Editing an antibody Fv against a bacterial pyrophosphokinase

The target is 2-amino-4-hydroxy-6-hydroxymethyldihydropteridine pyrophosphokinase from Alphaproteobacteria.

Target sequence: MAIYIGLGANLDHPRHGSPRRTLSRALSCLADIGVVPRRMSRWYRTSPVPPSGQSWYINVVAEITTGLGAEATLAALHRIEDMFGRVRTERDAPRWIDLDLLDYDSVVISNKNSARISLPHPRMHERAFVLLPLAELAPQWRHPVLGEAITALIARLPTEQQIAPLSD

Starting antibody, each chain numbered sequentially: VH: QVQLVQSGAEVKKPGASVKVSCKASGYTLNIVAIHWVRQAPGQGLEWMGRIAMFFSYAKYAPRLQDRVTMTRDTSTSTVYMELSSLRSEDTAVYYCARRNDFDFFYWGQGTTVTVSS VL: DVVMTQSPLSLPVTLGQPASISCKSSQSLDEWEFFNDVNWFQQRPGQSPRRLIYEDTERASGVPDRFSGSGSGTDFTLKISRVEAEDVGVYYCMQRFMDYGTFGQGTRLEIK

Backbone model:
């Protein structure tokens, strides 16, 4: 069975530089704490979701190997997000990276039961920046709750979500 | 600024174990992992493994995995490396090095372990 | 597993002259390019190693600009544009794969 995470960044980090370099460093830090990338999609350039004035994103999906449980895996992602988000102590400081736990071995956990985690990610089926990279890694993936194939989910994506793989 | 201070030199007999400590002081919240590297006399650097500071995860070099154990005490920001079934070829200087989110490896001062009959 | 091979292993240099150290990995890193970086360390006599270069080309804080790193794929180089007396020591490359690291054998730099 497989575990998938999503990574995104749309701002130049004051210490790490470009979004792509920043995400690469985040992945390296995750590997050191036991969240180890096994396979990666291509890098994608994507329009903001929901539509906004934000800069376009760099997104990637990774299949990972870990001995951590689902909650501990999410905690690891959050710790790396927090470490990368410390620019000063401003409460409204920009978030430089987004790290999402997408699917953990097809486990279903509902937020409505006061769980600290929702699995699969509650909005992944609506996001081109998740589904297109995930389809590269797992073309036969099915949503654990909806029961739908990833190709059907992609066919229903809103057309305003612009996405393209990075060249180079 | 983070400082890494290691425990003092040790002399051991073959077959014994050694446990080396590495205490981090200063700003420790950005420590991702502590790596251990050893250097036999006149030899190059050998990566032994690493341990995450804030998660239960350690990875060891395959050549050493049956004899090395790394542990941590997050309340004192201290990590330990224990090497068992010591041999004369384990005589070396043992370094700890911290990894953070950006500025890689700040090294401890080294701990000399001598294994002699 | 990746093997890192340095050349030369011994490098006598005249003060003020350039020096160049090569490091080759046994495996291409193209698939994992953004995870795989080359670090260069300096170990002066009797001291702990210190980092000179990370991420192939980036100088660490406090490292003089006479040090530079370059390379890609399997071939990486550390250059010193003008060797100074304080540069005596052993230089190591380190390739980092995912959650695992590997050092080269070291290059001993000496002043002629």
């Amino acid at each position: 069975m497989a575990i998938y995470i999503g990574l995104g960044a749309n701002l130049d980090h004051p210490r790490h530089g470009s979004p792509r370099r920043t995400l690469s460093r985040a992945l390296s830090c995750l590997a050191d704490i036991g969240v180890v990338p096994r396979r990666m999609s291509r890098w994608y350039r994507t329009s903001p979701v929901p539509p906004s004035g934000q800069s376009w994103y760099i997104n990637v999906v990774a299949e990972i190997t870990t001995g951590l449980g689902a909650e501990a895996t999410l905690a690891a992602l959050h710790r790396i997000e927090d470490m990368f988000g410390r620019v000063r102590t401003e409460r409204d400081a920009p978030r430089w990276i987004d790290l999402d736990l997408l699917d953990y071995d097809s486990v279903v956990i509902s937020n409505k039961n006061s769980a600290r985690i929702s699995l699969p990610h509650p909005r992944m089926h609506e996001r081109a920046f998740v589904l297109l990279p995930l389809a590269e890694l797992a073309p036969q993936w099915r949503h654990p709750v909806l029961g739908e194939a990833i190709t059907a989910l992609i066919a229903r994506l809103p057309t305003e979500q612009q996405i393209a793989p990075l060249s180079d | 600024q983070v400082q890494l201070v290691q425990s003092g030199a040790e002399v051991k007999k073959p077959g014994a174990s050694v446990k080396v400590s590495c205490k981090a002081s200063g700003y420790t919240l950005n420590i991702v992992a502590i790596h251990w590297v050893r250097q036999a006399p006149g030899q190059g650097l050998e990566w032994m493994g690493r341990i995450a500071m804030f998660f239960s995860y350690a990875k060891y070099a395959p050549r050493l995995q049956d004899r090395v154990t790394m542990t941590r005490d997050t309340s004192t920001s201290t990590v330990y490396m224990e090497l068992s079934s010591l041999r004369s070829e384990d005589t070396a200087v043992y370094y700890c090095a911290r990894r953070n989110d950006f500025d890689f490896f700040y090294w401890g001062q080294g701990t000399t372990v001598t294994v002699s009959s | 597993d990746v093997v890192m091979t340095q050349s030369p292993l011994s490098l006598p240099v005249t003060l003020g002259q350039p020096a160049s150290i090569s490091c080759k990995s046994s495996q291409s890193l193209d698939e994992w390019e953004f995870f795989n970086d080359v670090n260069w360390f300096q170990q002066r006599p009797g001291q702990s190693p210190r980092r000179l270069i990370y991420e192939d080309t980036e100088r660490a804080s406090g490292v003089p600009d006479r040090f530079s790193g370059s390379g890609s794929g399997t071939d990486f180089t550390l250059k010193i544009s003008r060797v100074e007396a304080e540069d005596v020591g052993v230089y190591y490359c380190m390739q980092r794969f995912m959650d695992y690291g590997t050092f080269g054998q070291g290059t001993r730099l000496e002043i002629k």

All structures, and all verdicts on whether an edit strengthens, weakens or maintains binding, are computed rather than measured.

1. What happens with leucine in place of light-chain Phe35 and glutamate in place of light-chain Asp37? Prediction: Binding improves, and this design becomes the reference, the running best on which edits are made. Leu35 keeps the ring's contact with target Leu27 and exchanges target Pro37 and Met40 for Ser28. Light-chain position 37 has no lasting contact either way, and neither edit can be credited alone.

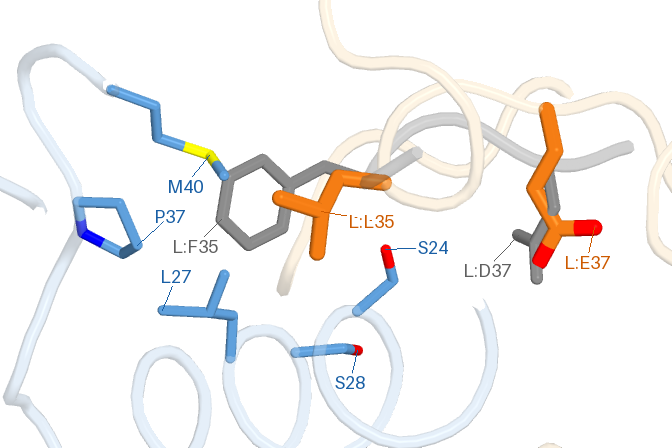
Light-chain Leu35 and Glu37 (orange) in place of Phe35 and Asp37 (gray), with target Leu27, Ser28, Pro37 and Met40 (blue). Here and below, any dashes link polar atoms that lie close in one sampled model; only those that persist from model to model count as bonds in the text.

2. What about glycine in place of light-chain Phe34 and serine in place of light-chain Thr57? Prediction: Binding is unchanged, and the reference stays. Glycine gives up packing against target Arg21 and Ser24, suggesting that the ring is dispensable. Light-chain position 57 makes no steady contact.

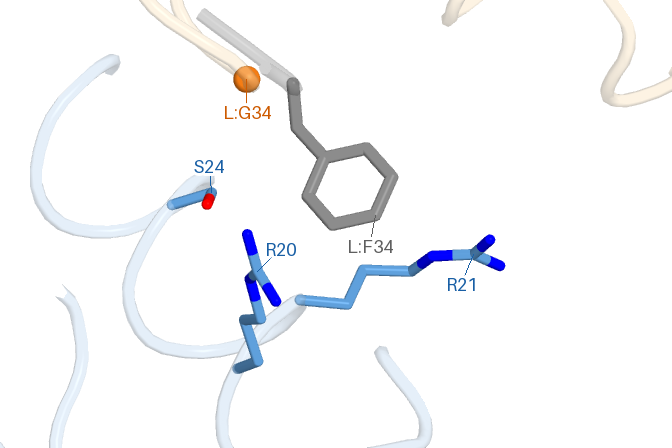
Glycine in place of light-chain Phe34, with target Arg20, Arg21 and Ser24.

3. How does isoleucine fare in place of both heavy-chain Asp101 and light-chain Trp32? Prediction: Computed affinity rises, and both edits are kept. Heavy-chain Ile101 loses a salt bridge to target Arg15 and contact with His16, but adds target Cys29 to Met83 and Phe84. This nonpolar patch plausibly prefers a hydrocarbon to a charge. Light-chain Ile32 preserves contacts along target Pro37 to Met40 and may also contribute.

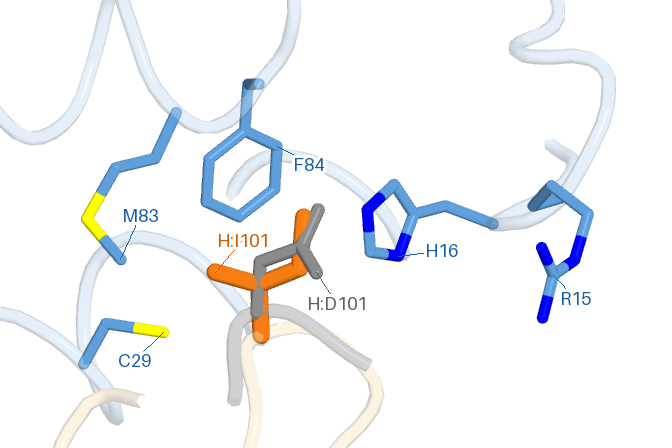
Isoleucine in place of heavy-chain Asp101, with target Arg15, Cys29, Met83 and Phe84.

4. What follows from leucine in place of heavy-chain Phe102 and glycine in place of light-chain Phe34? Prediction: The design ranks lower and is dropped. Leucine still meets target Arg15 and His16, while glycine trades packing against target Ser24, Leu27 and Trp43 for a backbone hydrogen bond to Ser24. Trial 2 tolerates this glycine, so the cause is unclear.

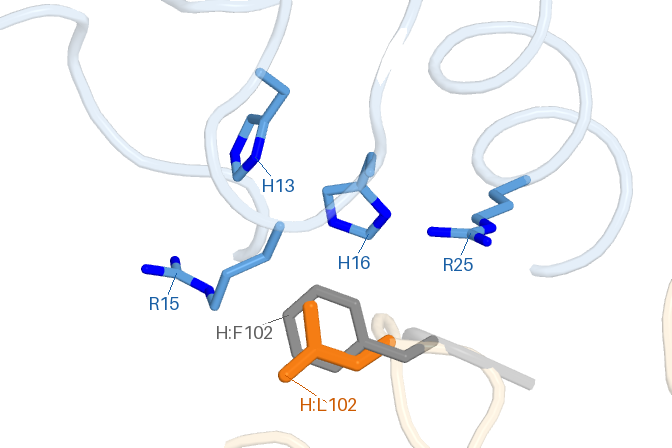
Leucine in place of heavy-chain Phe102, with target Arg15 and His16.

5. What comes of leucine in place of heavy-chain Val32 and asparagine in place of light-chain Glu33? Prediction: The design is expected to bind more tightly and becomes the reference. The longer leucine reaches target Asp32 and Met83 as well as Cys29. The pose shifts, bringing heavy-chain Leu29, Asn30 and Ile31 against target Arg86, Met83 and Ile33, respectively. Fuller packing may explain the gain, though light-chain Asn33 could help without steady contact.

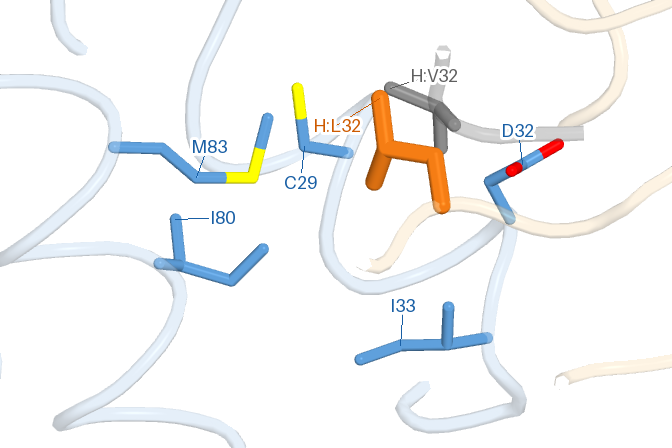
Leucine in place of heavy-chain Val32, with target Cys29, Asp32 and Met83.

6. What about serine in place of heavy-chain Ile31 and lysine in place of light-chain Arg96? Prediction: Computed affinity falls sharply, and neither edit is kept. Small, polar serine loses isoleucine's packing against target Ile33, Arg79, Ile80 and Met83. Lysine retains a hydrogen bond to target Ser28 and adds a salt bridge to Asp32, making serine the likelier cause.

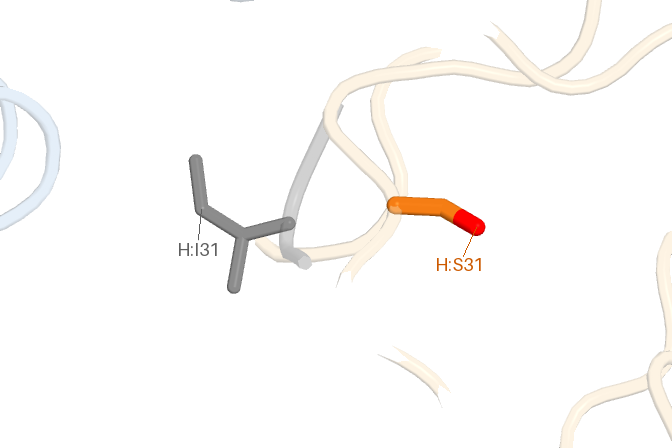
Serine in place of heavy-chain Ile31, with the old binder overlaid on the new pose.

7. What if lysine in place of light-chain Arg96 accompanies glycine in place of light-chain Phe34? Prediction: Binding is about the same, and the reference stands. Lysine now only grazes target Ser28, and glycine loses contact with target Pro37. Tolerance of lysine here further implicates the serine in trial 6.

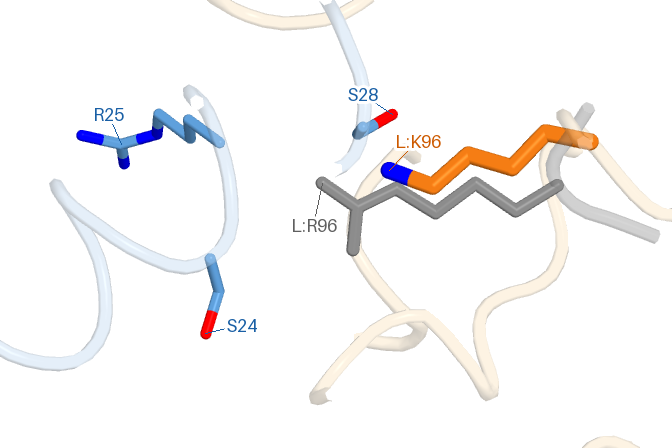
Lysine in place of light-chain Arg96, with target Ser24, Arg25 and Ser28.

8. How do leucine in place of heavy-chain Arg99 and proline in place of light-chain Glu31 fare? Prediction: They impair modelled binding and are discarded. Arginine hydrogen-bonds to target Ser28 and lies against Asp32, whereas leucine does neither, and the pose moves. Light-chain position 31 has no steady contact, but proline could alter its loop.

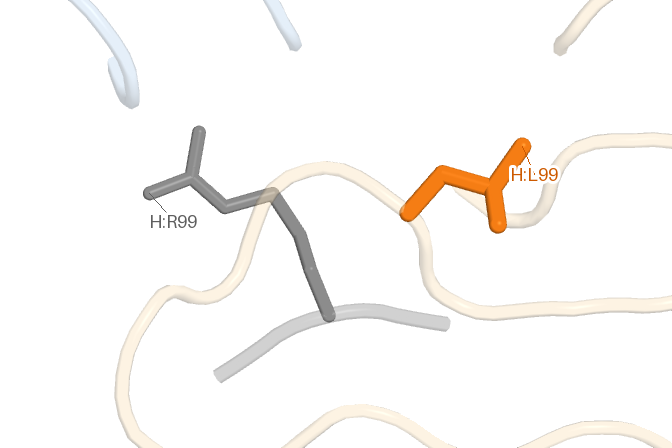
Leucine in place of heavy-chain Arg99, with the old binder overlaid on the new pose.

9. And threonine in place of heavy-chain Arg99, with glycine in place of light-chain Met98? Prediction: This design ranks below the reference, which stays. Threonine hydrogen-bonds to target Asp32, but both edited positions lose target Ser28 as the pose shifts. A short polar group may not replace arginine's reach and charge, though losing methionine could also matter.

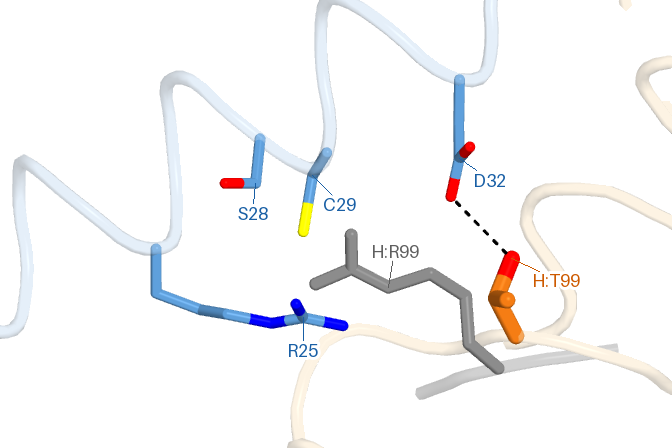
Threonine in place of heavy-chain Arg99, with target Ser28 and Asp32.

10. What results from glutamine in place of heavy-chain Leu29 and aspartate in place of light-chain Glu55? Prediction: Binding is reduced, and the pair is dropped. Glutamine exchanges packing against target Arg86 for a backbone hydrogen bond to Arg79. The shorter aspartate keeps salt bridges to target Arg21 and Arg25 but no longer rests against Arg21. Heavy-chain Ile31 also loses target Ile33 and Arg79, so looser packing may be responsible.

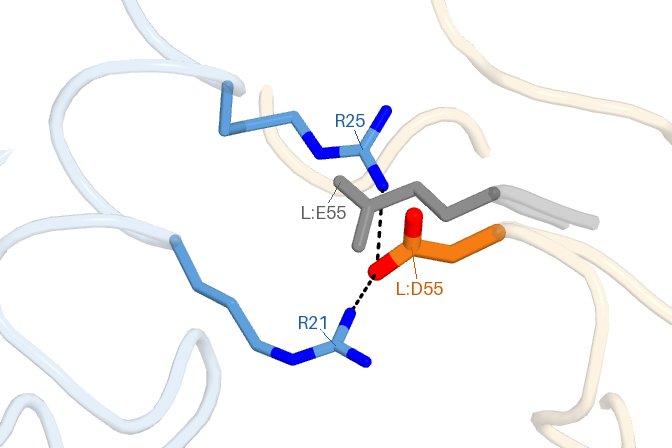
Aspartate in place of light-chain Glu55, with target Arg21 and Arg25.

11. What happens with valine in place of heavy-chain Arg50 and lysine in place of heavy-chain Tyr57? Prediction: The design is expected to bind far more weakly and is set aside. Valine cannot reproduce arginine's hydrogen bonds to the backbone of target Ala31 and Asp32. Lysine meets target Leu68 instead of Ile33 and Gly34, and the pose changes. Either loss could be costly.

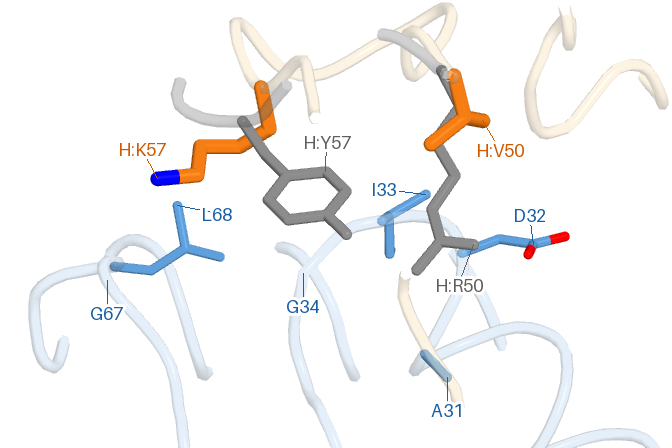
Valine and lysine in place of heavy-chain Arg50 and Tyr57, with target Ala31 to Gly34 and Leu68.

12. How does arginine fare in place of both heavy-chain Tyr57 and heavy-chain Ile101? Prediction: Computed affinity falls, so the reference remains. Heavy-chain Arg57 loses target Ile33 and Gly34. Heavy-chain Arg101 still touches target Met83 and Phe84 but leaves Cys29 and sits near target Arg15, where like charges probably repel.

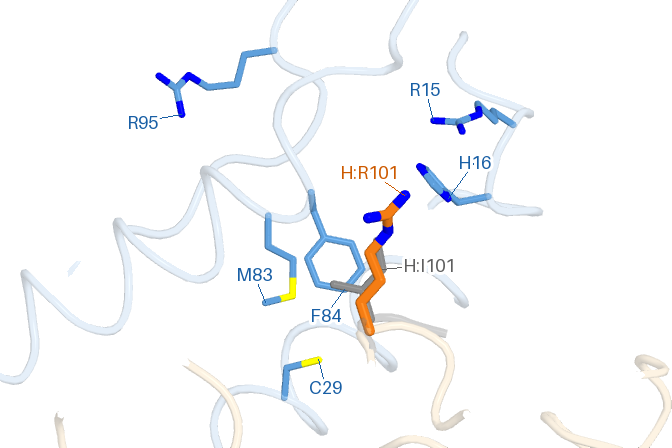
Arginine in place of heavy-chain Ile101, with target Arg15, Cys29, Met83 and Phe84.

13. What about valine in place of both heavy-chain Phe102 and light-chain Leu35? Prediction: Binding holds level, and the edits are not adopted. Heavy-chain Val102 only brushes target Arg25, where the ring rests in the reference, but heavy-chain Ile101 picks up target His16 and Arg25, perhaps compensating. Light-chain Val35 keeps the contact with target Ser24.

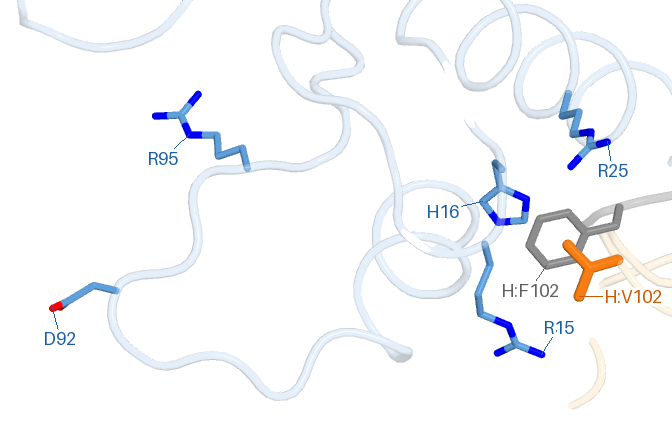
Valine in place of heavy-chain Phe102, with target His16 and Arg25.

14. What comes of glutamine in place of heavy-chain Arg50 and tryptophan in place of heavy-chain Tyr57? Prediction: The design ranks about level with the reference, which is retained. Glutamine still hydrogen-bonds to the backbone of target Asp32, and tryptophan covers target Asp32, Ile33 and Gly34. Unlike trial 11, this pair preserves a hydrogen-bond donor and an aromatic ring, which may be what these positions need.

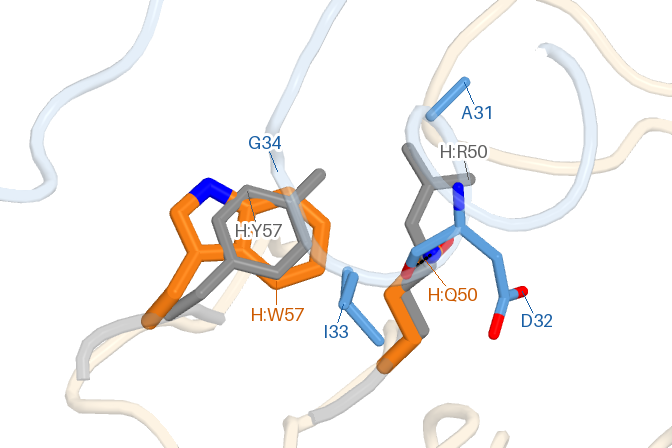
Glutamine and tryptophan in place of heavy-chain Arg50 and Tyr57, with target Ala31 to Gly34.

15. What follows from leucine in place of heavy-chain Ile31 and glutamate in place of heavy-chain Phe55? Prediction: Binding is greatly reduced, and both edits are discarded. The pose shifts, and leucine keeps target Arg79 and Met83 but loses Ile33 and Ile80. Glutamate keeps target Leu68 but loses Ile33, Ala75 and Ala76. A charge probably suits this nonpolar surface poorly, though the edits' effects cannot be separated.

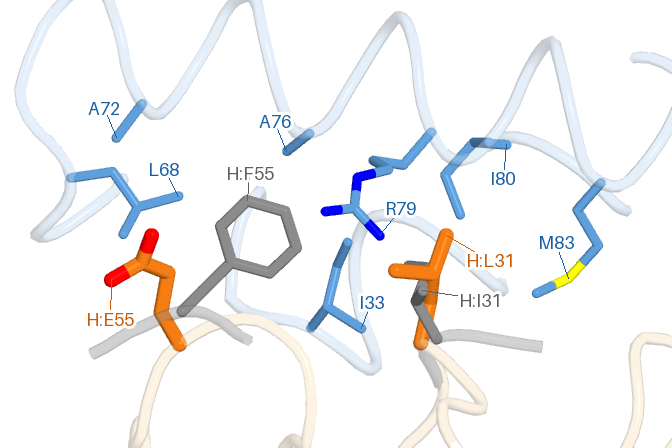
Leucine and glutamate in place of heavy-chain Ile31 and Phe55, with target Ile33, Leu68, Ala76, Arg79, Ile80 and Met83.

The best design is the reference from trial 5, which also carries the edits of trials 1 and 3. It ranks far above the start, and its interface is predicted with confidence.

Final sequence: VH: QVQLVQSGAEVKKPGASVKVSCKASGYTLNILAIHWVRQAPGQGLEWMGRIAMFFSYAKYAPRLQDRVTMTRDTSTSTVYMELSSLRSEDTAVYYCARRNIFDFFYWGQGTTVTVSS VL: DVVMTQSPLSLPVTLGQPASISCKSSQSLDEINFLNEVNWFQQRPGQSPRRLIYEDTERASGVPDRFSGSGSGTDFTLKISRVEAEDVGVYYCMQRFMDYGTFGQGTRLEIK

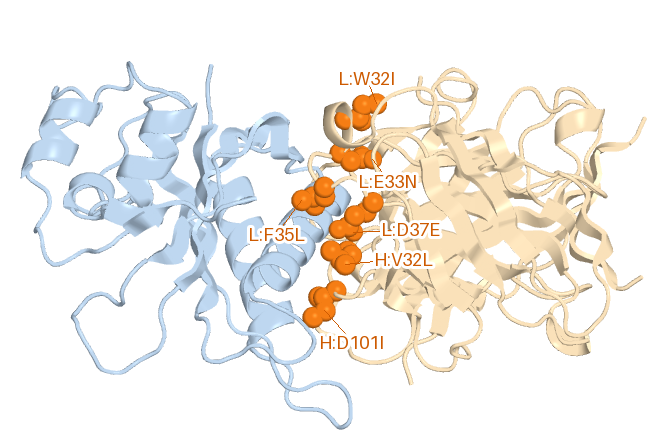
The final complex, with the target pale blue, the binder pale orange and side chains that differ from the start as orange spheres.

The predictions favor nonpolar heavy-chain side chains over the target's helices: Ile31, Leu32 and Ile101 around target Cys29, Ile33, Ile80, Met83 and Phe84, and heavy-chain Phe55 against target Ile33, Leu68, Ala75 and Ala76. They also favor an aromatic ring at heavy-chain position 57 and a hydrogen-bond donor at heavy-chain position 50 for the backbone of target Asp32. Heavy-chain Arg99, beside target Ser28 and Asp32, and light-chain Glu55, paired with target Arg21 and Arg25, appear worth keeping. Light-chain positions 34 and 96 seem more forgiving.

Since the edits come in pairs, these preferences are inferences. The predictions argue against placing charged or small polar residues on the nonpolar patch, putting a positive charge beside target Arg15, and removing the long polar side chains that reach toward target Asp32.